# Side-chain swaps in a minibinder against ChrR

The binder covered a patch of β-strands and neighbouring loops on the anti-ECF sigma factor ChrR from Gammaproteobacteria. The first strand of this 68-residue minibinder paired with a target strand. All structures and outcomes were computed, and none was measured at the bench.

Target sequence: MLNMDFNQSVSISTHRQSWVTSPMPGVWRKPLAREDAEQGHATSIVRYDPGASFSSHGHPKGEEILVLQGVFSDQTGDYAAGTYFRNPEGFSHAPFSHEGCIILVKLHQFQPDDRAHLTVQTDTASWGGTESVLQRLDLHQHNDEQVFMLKSQADVELDLSNALKGLELFVIEGELFENQQLFSQGCWIRRPRAAHRYRLGPGTRVWIKVNHLS

Starting binder: MRRPRIRVRLEFEPNPKSKRVYLKNFFIVTIDDGIYEYTKTYEVVVYEEDGRDNSVYELISSKRRRIR

Each mutant carried one swap and was compared with the working design, the best binder up to that point.

## F12L

For F12L, predicted binding worsened sharply. In the binder's first strand, F12 had rested against target Q146, F148, L160, N162, A163 and V210. Leucine kept the hydrophobic character but gave no reliable pose, suggesting that it could not stand in for the flat ring.

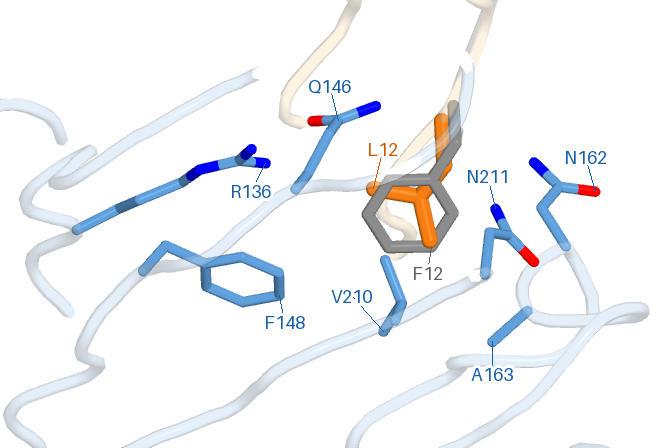
F12L near target Q146, F148, N162 and V210, with the old side chain gray, the new one orange and target residues blue. Dashes in these pictures mark polar contacts in a single prediction; the text follows the consensus of the predictions, so the two can differ.

## V21G

The computation for V21G gave tighter binding. Binder loop residue V21 had made no lasting contact, and glycine only grazed target Q141. Nearby, however, binder K19 gained contacts with target Q141, H142 and N143, although binder F12 and L23 lost some packing. Glycine's flexibility may have let the loop settle differently. This mutant became the working design.

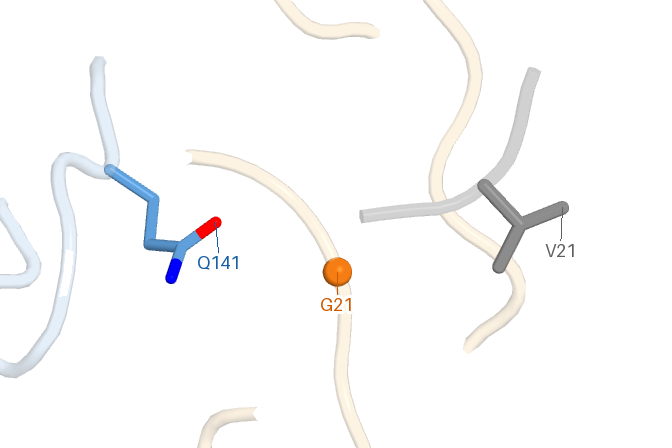
V21G beside target Q141, with the old binder laid onto the new pose.

## Y22N

Introducing Y22N decreased the predicted affinity. The loop tyrosine had touched target Q141 and hydrogen-bonded to Q146, whereas the shorter asparagine reached only Q141. Binder N25 picked up a bond to Q146, but binder L10 and F12 lost contacts, so the cost may have extended to the first strand.

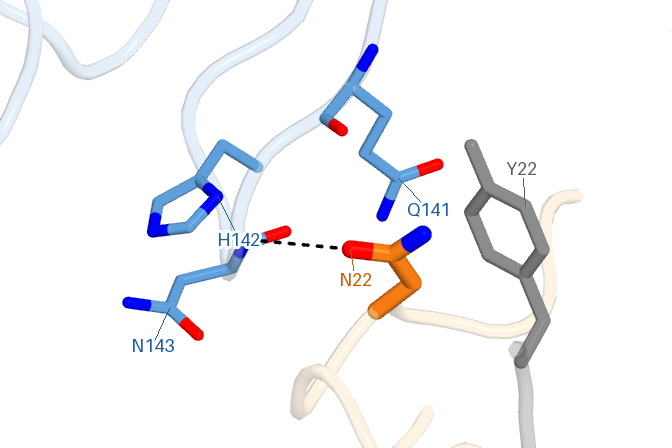
Y22N near target Q141, H142 and N143, with the old binder laid onto the new pose.

## R20Q

With R20Q, modelled affinity worsened. The loop arginine had only brushed target H140 and Q141, and glutamine held no stable contact. Binder P14 and K19 lost contacts while L23 and N25 gained others, which pointed to a less favorable loop arrangement.

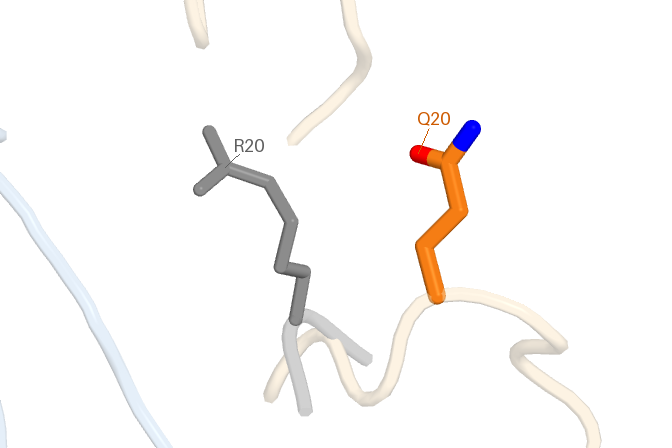
R20Q, with the old binder laid onto the new pose and no target residue close enough to draw.

## F12Q

The predicted verdict on F12Q was much weaker binding. The ring had lain against target Q146, N162 and V210, and with glutamine the binder could not be placed reliably. A long, flexible amide apparently did not suit this site.

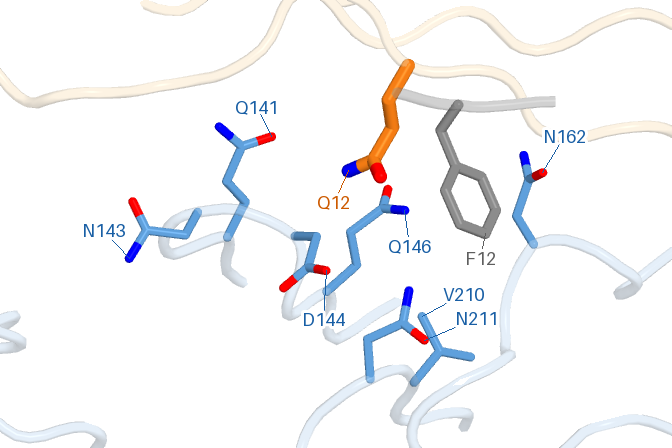
F12Q near target Q146, N162 and V210.

## F12I

For F12I, computed binding worsened greatly. Isoleucine kept target Q146 but lost N162 and V210, and binder P14 and K19 also lost contacts. Its branched shape may have fitted poorly where the ring had lain.

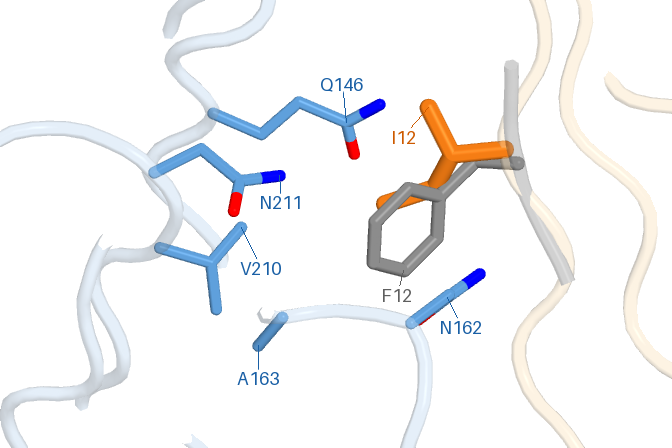
F12I near target Q146, N162, A163 and V210.

## L10S

The computation for L10S gave far weaker binding. This first-strand leucine had nestled among target F148, L150, L158 and L160 while its backbone paired with D159. Serine instead hydrogen-bonded to target R136 and, through the backbone, N162, and the binder shifted. These polar bonds seemingly could not replace the burial of leucine in a hydrophobic patch.

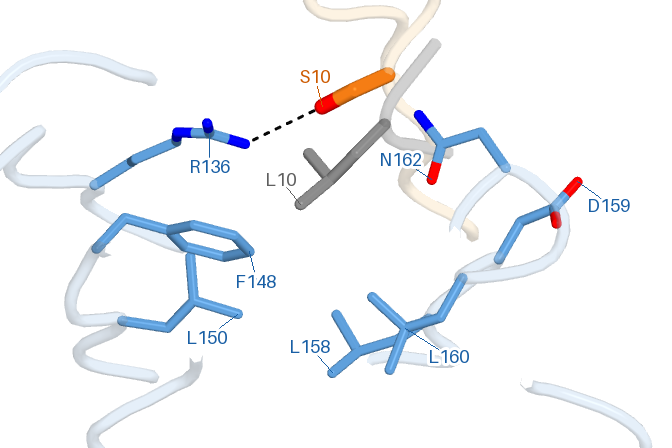
L10S among target R136, F148, L150, L158 and L160.

## P14H

Introducing P14H left the predicted affinity about the same. Both residues lay against target N143 and D144, suggesting a tolerant loop position. Elsewhere, binder V29 and Y42 reached target T130, while binder L10 lost target L150. The working design kept proline.

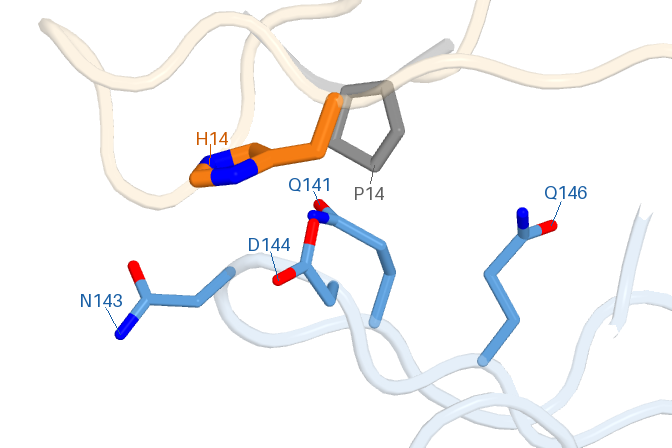
P14H beside target N143 and D144.

## F12S

With F12S, modelled affinity improved. Serine gave up the ring's packing and hydrogen-bonded to target Q146. Along the same strand, binder R5, V8 and L10 gained contacts with target E157, L158 and N162, respectively, although some other contacts were lost. A small hydroxyl side chain may have let the strand seat in a way that the larger leucine, isoleucine and glutamine could not. F12S joined V21G in the working design.

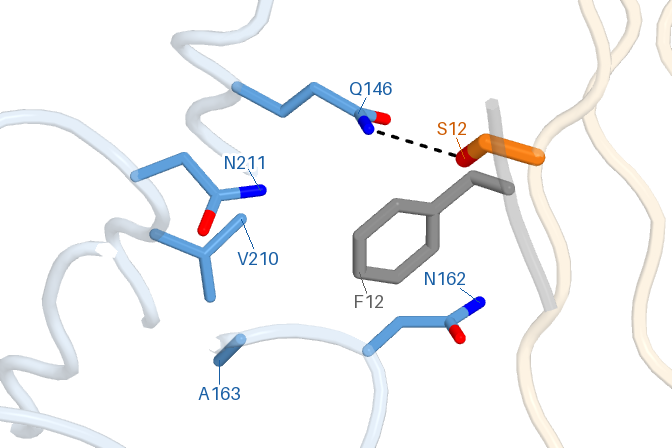
F12S near target Q146, N162 and V210.

## D53L

The predicted verdict on D53L was weaker binding. In the working design, this fourth-strand aspartate had no persistent target contact, and leucine only skimmed target L118, D138 and L139. Binder Y42 lost its hydrogen bond to target T130, and binder Y57 exchanged packing against target D138 for G128, so the penalty was probably indirect.

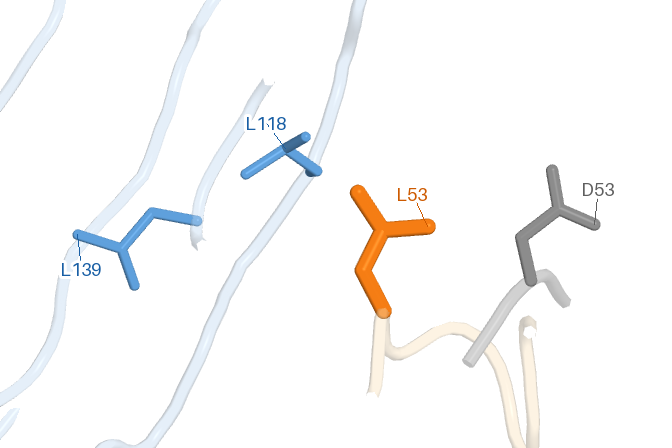
D53L near target L118 and L139, with the old binder laid onto the new pose.

## V44Q

For V44Q, predicted binding worsened. The third-strand valine had scarcely met target D138, whereas glutamine hydrogen-bonded to it. The contacts did not explain the decline, though a new hydrogen bond does not always repay the cost of stripping water from polar groups.

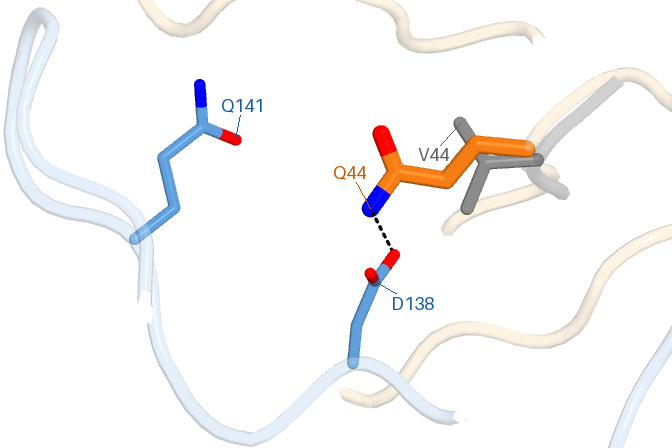
V44Q near target D138 and Q141.

## G21H

The computation for G21H gave much weaker binding. Histidine, like glycine, made only glancing contact with target Q141, but binder L10, Y42 and Y57 lost packing against target L158, G129 and D138, respectively. Since glycine also outperformed valine, the loop probably benefited from having no side chain here.

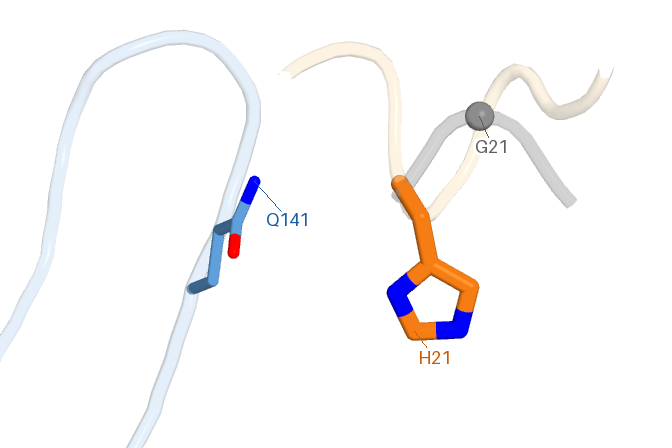
G21H beside target Q141.

## F27I

Introducing F27I increased the predicted affinity. The second-strand phenylalanine had touched target G129, L134 and R136, and isoleucine retained only R136. Binder Y57 gained target G128, and binder L10 traded target L160 for L150. The smaller, strand-favoring residue may have let the sheet sit better. F27I was carried forward with V21G and F12S.

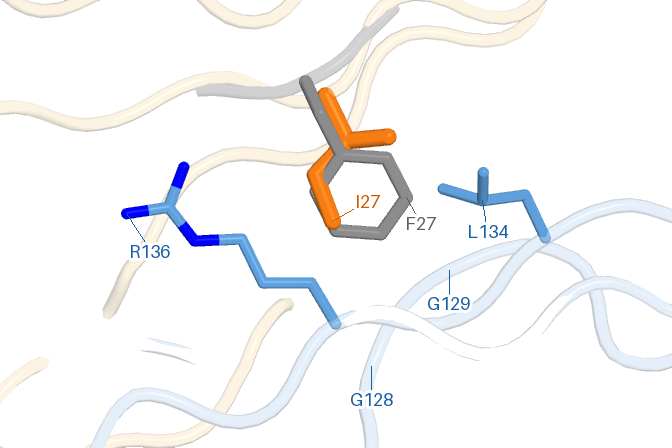
F27I near target G128, G129, L134 and R136.

## V44F

With V44F, modelled affinity fell steeply. Phenylalanine pressed against target D138, which valine had hardly reached, and no other contact changed. Taken with V44Q, this suggested that larger side chains, polar or not, were poorly accommodated beside that carboxylate.

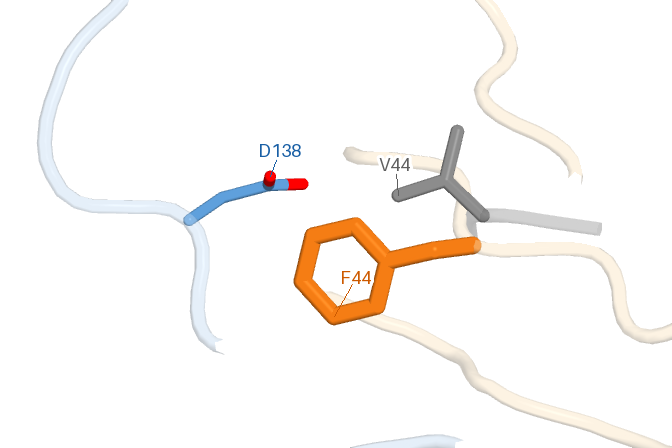
V44F beside target D138.

## Y22R

The predicted verdict on Y22R was far weaker binding. Tyrosine by now only grazed target Q141, as did arginine. However, binder G21 lost its backbone hydrogen bond to Q141, and binder Y57 lost packing against target D138. With asparagine also unfavorable, the aromatic ring may have helped to shape the loop.

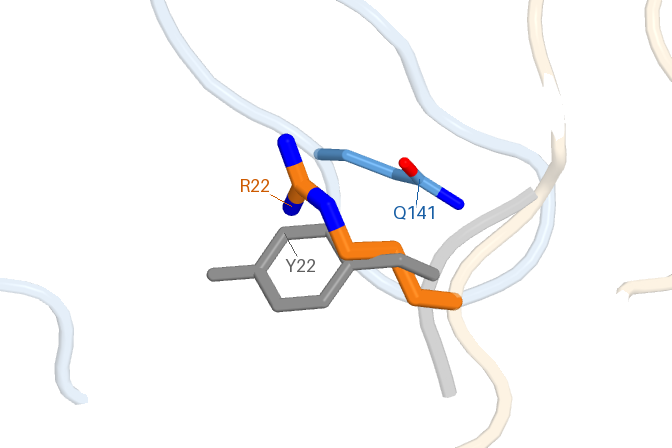
Y22R beside target Q141.

## L23H

For L23H, computed binding held roughly steady. The loop leucine had contacted target Q141 and Q146, with a backbone hydrogen bond to Q141. Histidine still touched Q141 but hydrogen-bonded to target D144 instead, apparently an even trade. The working design kept leucine.

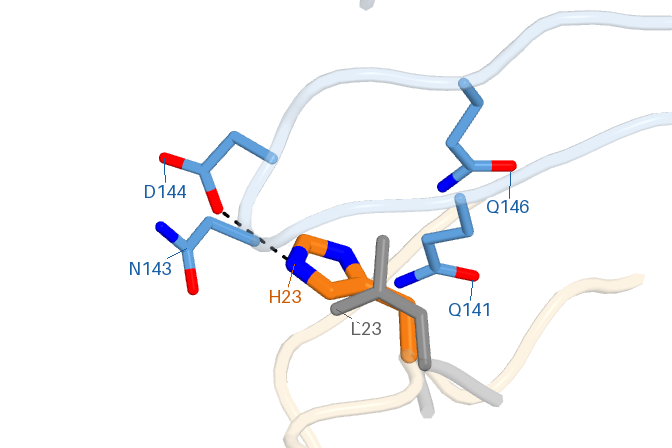
L23H near target Q141, D144 and Q146.

## V21G, F12S and F27I together

The best design combined V21G, F12S and F27I. Its predicted binding was far better than that of the starting binder, and its interface was modelled with confidence.

Final binder: MRRPRIRVRLESEPNPKSKRGYLKNFIIVTIDDGIYEYTKTYEVVVYEEDGRDNSVYELISSKRRRIR

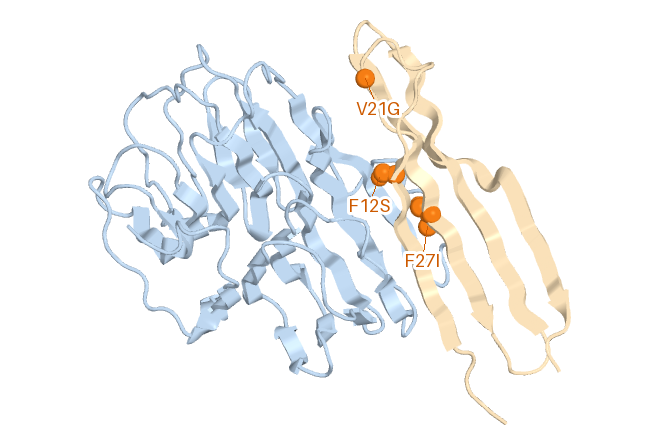
The whole final complex, with the target pale blue, the binder pale orange and the side chains that differ from the start as orange spheres.

## What the predictions favored against ChrR

The predictions favored a binder strand whose backbone, at I6, V8 and L10, paired with target E157 and D159. Hydrophobic side chains at these positions covered target L134, F148, L150, V156 and L158, and binder R5 added a salt bridge to E157. Position 12 did best with a small serine bonded to target Q146, with phenylalanine next.

Around this strand, the favored binder had glycine at 21, arginine at 20, tyrosine at 22 and a compact isoleucine at 27 against target R136. Binder G21 and L23 made backbone hydrogen bonds to target Q141. Binder N25 bonded to target Q146, Y42 to T130, and Y57 to R136 and D138, although N25, Y42 and Y57 were never varied. Histidine was tolerated at 14 and 23.

The models disfavored serine at 10, mid-sized aliphatic or amide side chains at 12, added bulk at 21 or 44, and leucine at 53. They also penalized the swaps tried at binder R20 and Y22, so light contact with the target did not mean that a position was free to change.